Scientist: What is the target, and where does the minibinder sit?

Colleague: It is a 7-methyl-GTP pyrophosphatase from Halobacteriovorax, possibly just one domain. The site is an exposed strand edge with neighboring loops and helices. All structures and changes in binding here are computed, not measured.

Scientist: The target sequence is: MEIILASTSPYRREQLQRIVSDFESLPPGIDEDSFKDSITEPHQLAQKLSYEKARSVLDKRPNAFVIGGDQVLSIEGEILGKPGTEQKATQQLQRLSGKTHQLITATTYMSANFCETITIVAKMKMRSLKSDQIESYIKKEGPLSCCGSYMLERSGIALFESIECEDYTAIIGLPLMSSASVLMKNGLSIF

The 65-residue starting binder is: QLYNFPMPNGSTITMPLPFIIKRYEEWLARRAAAGGGAAADEESEEEQREAYLGRRMEEFLRRLQ

This is the structural model for those sequences.
Amino acid sequence: MEIILASTSPYRREQLQRIVSDFESLPPGIDEDSFKDSITEPHQLAQKLSYEKARSVLDKRPNAFVIGGDQVLSIEGEILGKPGTEQKATQQLQRLSGKTHQLITATTYMSANFCETITIVAKMKMRSLKSDQIESYIKKEGPLSCCGSYMLERSGIALFESIECEDYTAIIGLPLMSSASVLMKNGLSIF
Amino acid sequence: QLYNFPMPNGSTITMPLPFIIKRYEEWLARRAAAGGGAAADEESEEEQREAYLGRRMEEFLRRLQ
């Protein structure tokens, strides 16, 4: 079975290597901004982007089994992107402070004869943060390229009171428990 | 056009209509074959998940008519 990851994310590639010994990574050939401009519902956006990424690679490699993914951060129905500046990062952390936001991870598994998108939602309960704590965190970590303005894998974990998710690997970018199940159903021998 | 099927474990399975139809027909075929000779004491978690999805797909397809 020829497996292709439709992603340039080093995190998703690293994750998939834990369960698949041999696969190829290809960049998806889609214009993400056009979908982000037209789809405002967070679950639908993640689902559509993951689907279109997988489809774009399958169209070029019709005999492959393709995995595409997308992750959207939503707070009270609003999608948050990368902040880009310290001022916007401060605003994002103020918005998230003391609240539960969602990381919505949609992953599409697609071949000529199979198509399934799985959506996993992580509930991310952030501590109530004072302004000086927010400023100190941003200066320390510089999370300007991260949605929500935190780096969970570094000290950003300390911002959280609790995290609830049925497959914690989805938080990183690719749900490995679901991926293993789908791949084994489609003939991959993992063990 | 993608359609959602919320699952009991909290995840959501999403598929385009042609694949809903294909997967539903495959599920019916497997169910018919199993009824012809299976002496199943209990279903695996994967079989239970597929049966749940099969019933949801059946309800969905019936509503499209």

What does T14S do in the binder's second strand?

Colleague: It ranks better and becomes the baseline. Serine keeps the backbone hydrogen bond to target T117 but loses threonine's side-chain contact there, while binder L2 gains contact with target Q47. Removing the methyl group may let the chains settle together more comfortably.

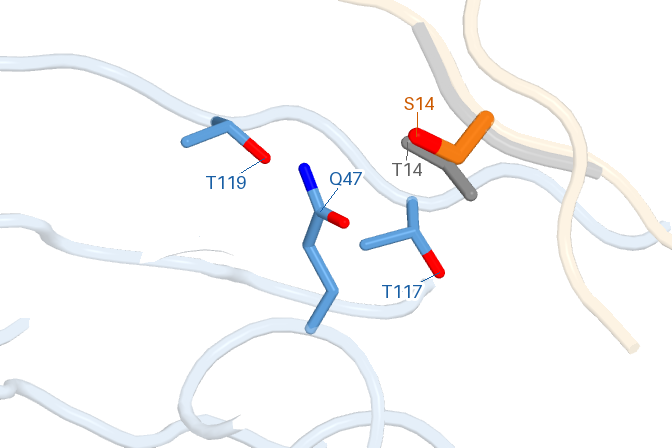
T14S near target Q47, T117 and T119, with the old side chain gray, the new one orange and target residues blue. In every panel, a dashed line is a polar contact in that particular model; some don't hold up in repeat predictions, and the text doesn't count them.

Scientist: And E43D, in the binder's second helix?

Colleague: The ranking is essentially unchanged, so the baseline stays. Neither acid makes lasting contact with the target, so shortening this side chain has little to disturb.

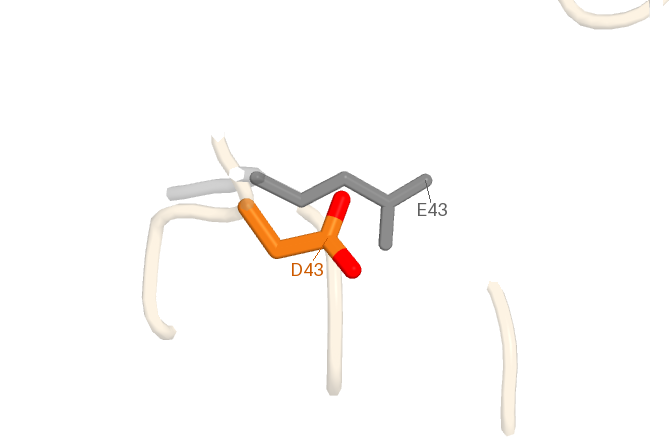
E43D, with no target residue close enough to show.

Scientist: What about T12M, back in the strand?

Colleague: That variant ranks about level and is not kept. Both residues hydrogen-bond to target T119 through the backbone, and the long, flexible methionine adds no side-chain contact.

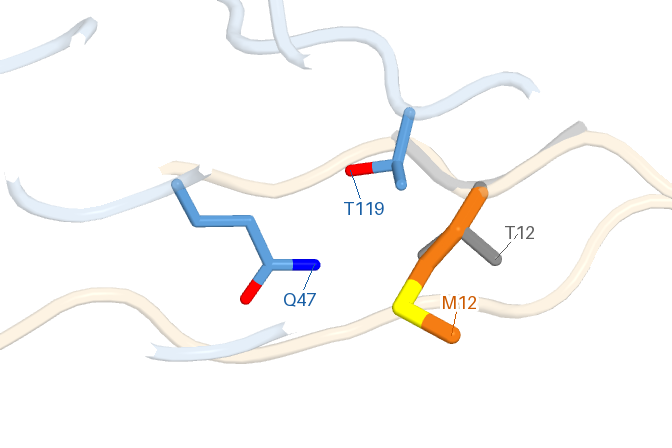
T12M beside target Q47 and T119.

Scientist: How does E47A fare in the binder's third helix?

Colleague: It is expected to help, and joins T14S in the baseline. Neither glutamate nor alanine engages the target consistently, so the contacts don't explain the gain. Alanine favors helices and removes a charge from an acidic stretch, which might steady the binder itself.

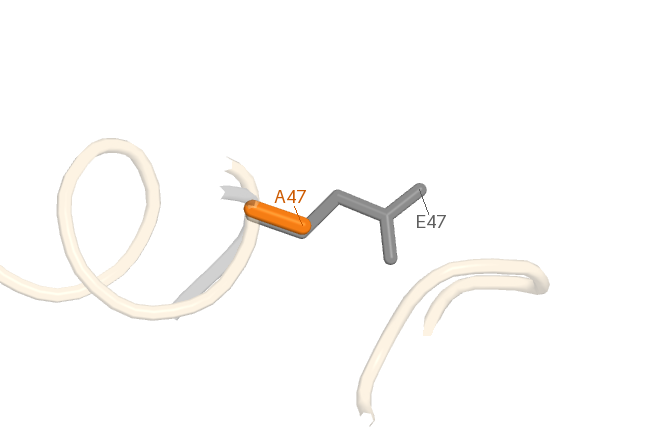
E47A, with no target residue within drawing range.

Scientist: What happens with L2D, in the binder's opening loop?

Colleague: It is predicted to bind far worse, so leucine stays. L2 rests against target Q47 and Y51, whereas aspartate only grazes Y51 and T117. Binder P16 also loses Y51, and a new salt bridge from binder E50 to target K185 does not compensate. A short, charged group probably cannot replace the nonpolar cover over that tyrosine ring.

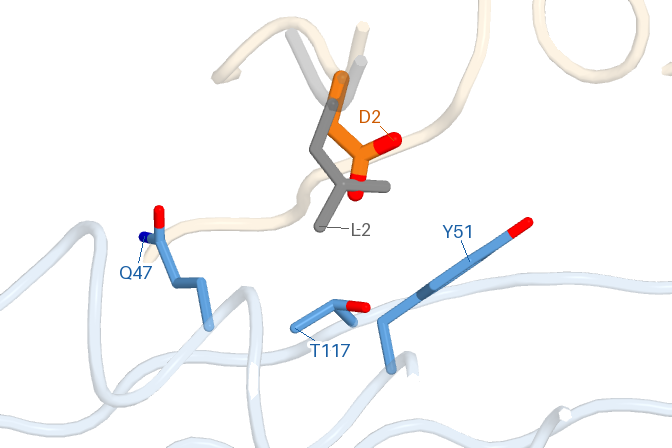
L2D with target Q47, Y51 and T117.

Scientist: And E46D, in the third helix?

Colleague: No real change is predicted, and the baseline stands. Although E46 pairs with target K185 in the starting design, it only brushes that lysine in the baseline. The shorter aspartate gives up a contact that is already marginal.

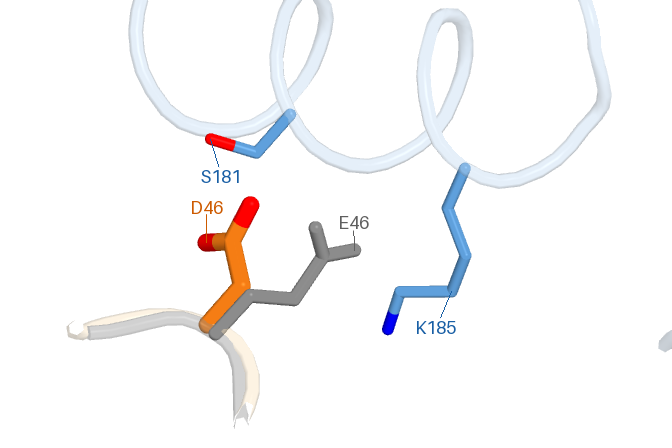
E46D near target S181 and K185.

Scientist: What does F19L do in the binder's first helix?

Colleague: It ranks far worse and is dropped. The phenylalanine lies across target N113, F114 and C115, while the leucine variant cannot be placed reliably on the target. Leucine is hydrophobic too, so the ring's broad, flat shape may be what counts.

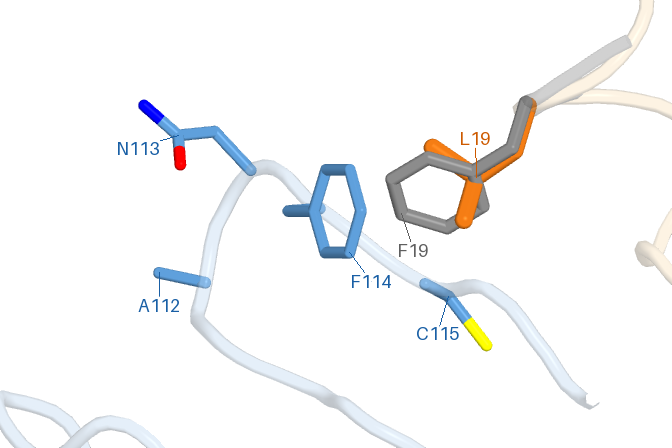
F19L alongside target A112, N113, F114 and C115.

Scientist: And F19Y at the same position?

Colleague: This substitution is expected to hurt, so F19 remains. Tyrosine still meets target F114 and C115 but loses N113, while the bridge from binder E50 to target K185 appears. The added hydroxyl may shift the ring or fit poorly on this surface.

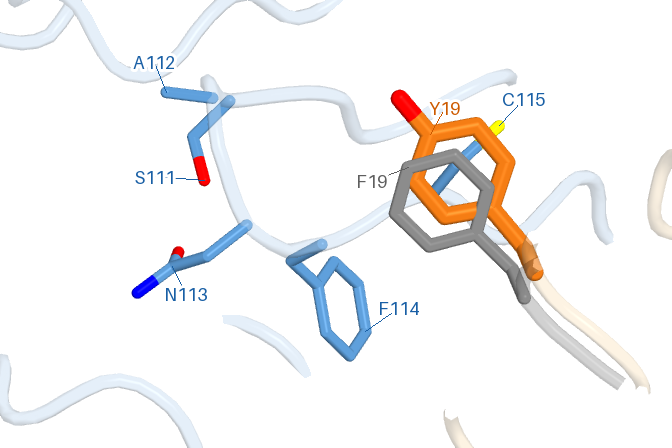
F19Y beside the target stretch from S111 to C115.

Scientist: How about R23H, a turn further along?

Colleague: It ranks about the same and is not carried forward. Arginine forms a salt bridge with target E116 but also sits near the positive K185. Histidine gives up both and leans against target F114, while binder M15 gains contact with E116. The gains and losses plausibly cancel.

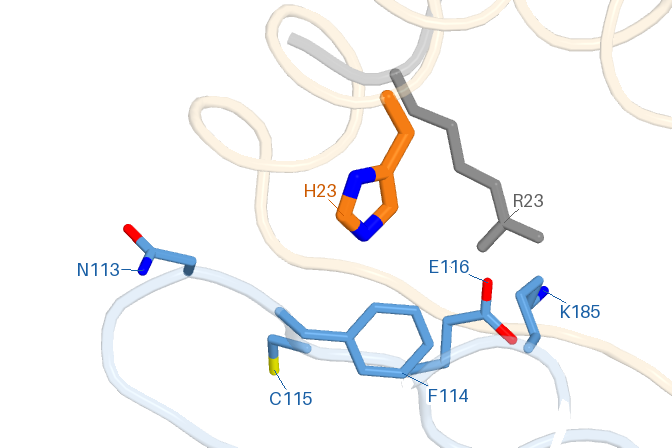
R23H with target F114, E116, K185 and their neighbors.

Scientist: What comes of S14K in the strand?

Colleague: Predicted binding is far worse, and serine stays. S14 makes its backbone hydrogen bond with target T117, but with lysine the model finds no convincing arrangement of the complex. A long, charged side chain may not fit where the strands meet.

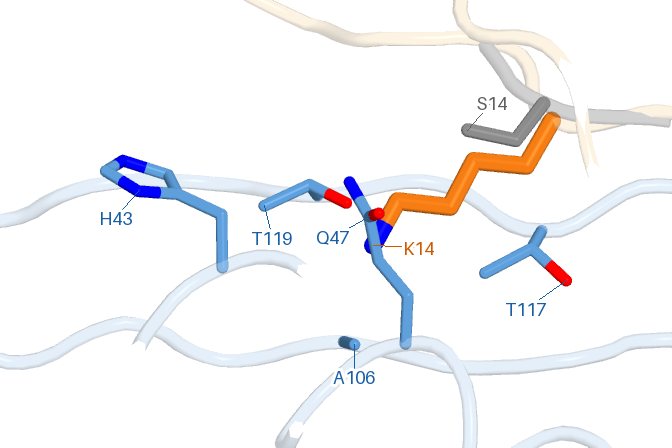
S14K overlaid on the baseline pose, near target H43, Q47, T117 and T119.

Scientist: And S14F?

Colleague: It too ranks far worse and is set aside. The binder's placement is again uncertain, so the pairing with target T117 cannot be counted on. Phenylalanine is uncharged, which points to bulk as the shared problem and fits serine outranking threonine.

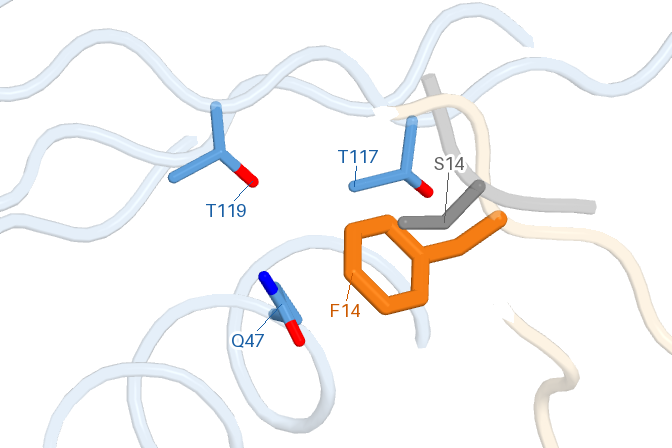
S14F near target Q47, T117 and T119.

Scientist: What about S11Y, earlier in that strand?

Colleague: The variant is predicted to bind better and becomes the baseline. Serine offers a backbone hydrogen bond to target E166, whereas tyrosine lies against both E166 and I118. The bridge from binder E50 to target K185 also forms. The ring probably covers nonpolar surface that serine is too small to reach.

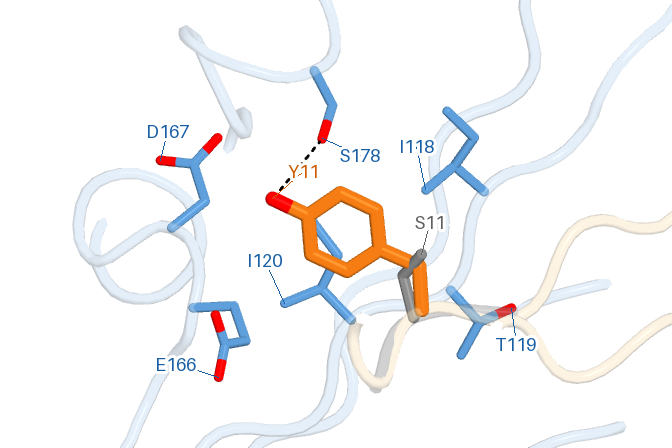
S11Y among target I118, I120, E166, D167 and S178.

Scientist: How does K22G fare in the first helix?

Colleague: It is expected to hurt badly, so lysine is retained. K22 lies along target N113, and the glycine variant has no dependable bound position. Glycine removes that side chain and tends to loosen helices, possibly unsettling nearby binder F19. This variant cannot separate those effects.

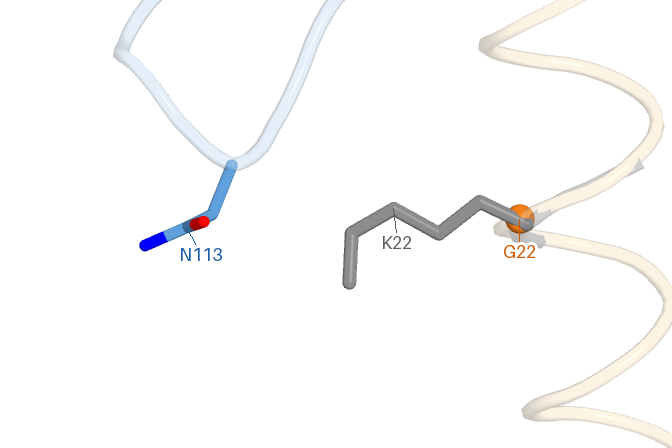
K22G superimposed on the baseline pose, beside target N113.

Scientist: What does T12I do?

Colleague: It ranks better and enters the baseline. The backbone hydrogen bond to target T119 persists, and isoleucine adds side-chain contact with that residue. Like threonine, it branches at the beta carbon, which suits strands, but it is nonpolar. That combination may explain why it helps where methionine does not.

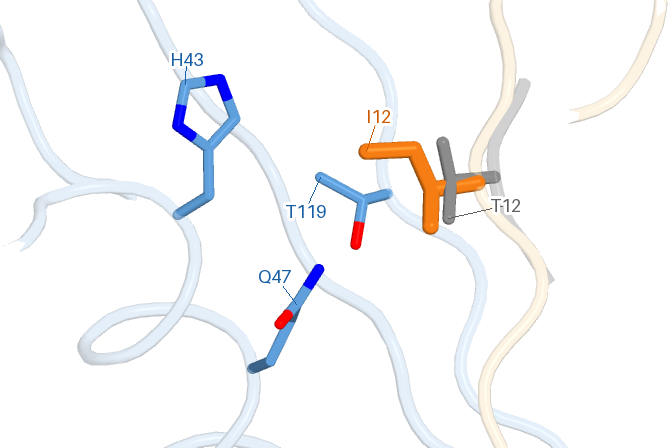
T12I with target H43, Q47 and T119.

Scientist: And I12V from there?

Colleague: The two rank about equally, so isoleucine stays. Valine keeps the backbone bond to target T119 but loses the side-chain contact. This suggests that a branched, nonpolar residue matters more than that particular contact.

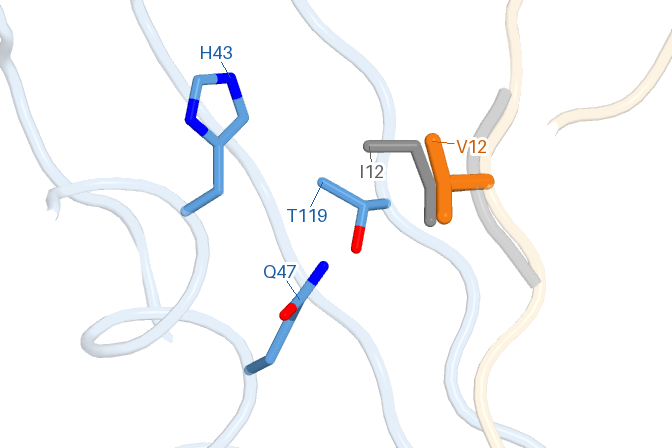
I12V near target H43, Q47 and T119.

Scientist: What happens with Y11E?

Colleague: The prediction is for far worse binding, and tyrosine is kept. In this baseline, Y11 touches target I118, I120 and E166. Glutamate retains the isoleucines and hydrogen-bonds to target S178, but loses E166. A negative charge beside nonpolar residues and the acidic E166 and D167 likely costs more than the hydrogen bond returns.

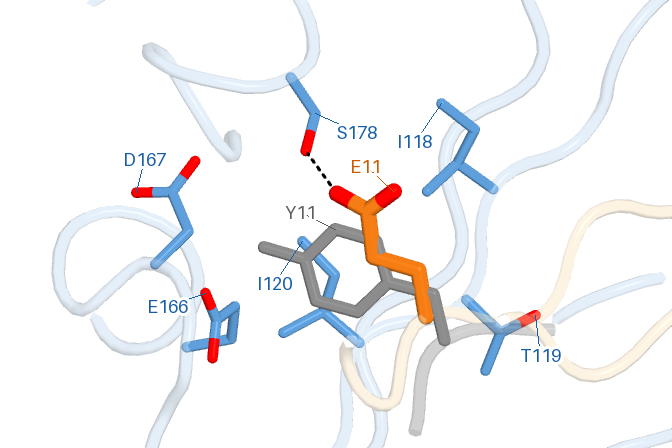
Y11E among target I118, I120, E166, D167 and S178.

Scientist: And F19I?

Colleague: It ranks worse, leaving the baseline as it is. Of phenylalanine's partners, target N113, F114 and C115, isoleucine reaches only C115. Binder P16 also loses target Y51, and binder K22 loses N113. The ring therefore seems to help seat its neighbors as well.

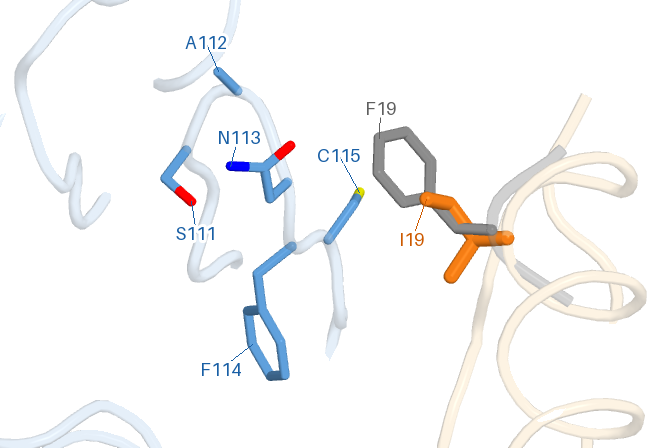
F19I beside target S111 through C115.

Scientist: Which design comes out best overall?

Colleague: The one carrying S11Y/T12I/T14S/E47A, which ranks far better than the start and has a confidently predicted interface.

Its sequence is: QLYNFPMPNGYIISMPLPFIIKRYEEWLARRAAAGGGAAADEESEEAQREAYLGRRMEEFLRRLQ

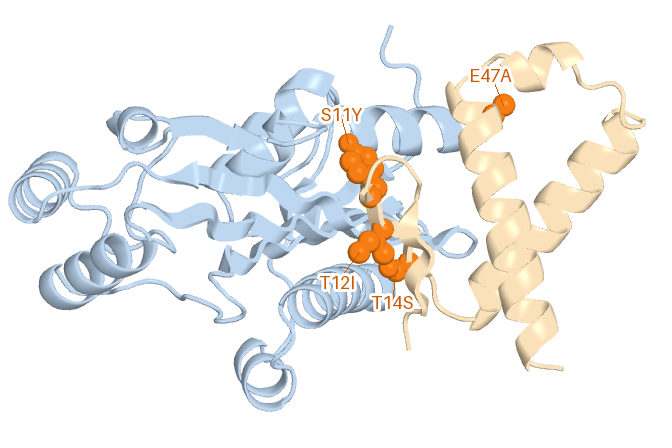
The final complex, with the target pale blue, the binder pale orange and side chains that differ from the start as orange spheres.

Scientist: So what does this target want from a binder?

Colleague: The predictions favor a strand paired through its backbone with target T117 and T119. Along that binder strand, they favor tyrosine at 11 over target I118, I120 and E166, a branched nonpolar residue at 12, and a small serine at 14. Binder I13 also contacts target E116 and I118, though it is never varied.

Beside the strand, they favor binder L2 and P16 covering target Y51, phenylalanine at 19 across target N113 to C115, and K22 against N113. Alanine is preferred to glutamate at binder position 47, for reasons the contacts leave open. Binder positions 23, 43 and 46 tolerate the substitutions tried, and the salt bridge from E50 to target K185 appears in better and worse variants alike.

The changes predicted to hurt, and so to avoid, are acids at binder positions 2 and 11, bulk at 14, glycine at 22, and even similar-looking replacements for F19.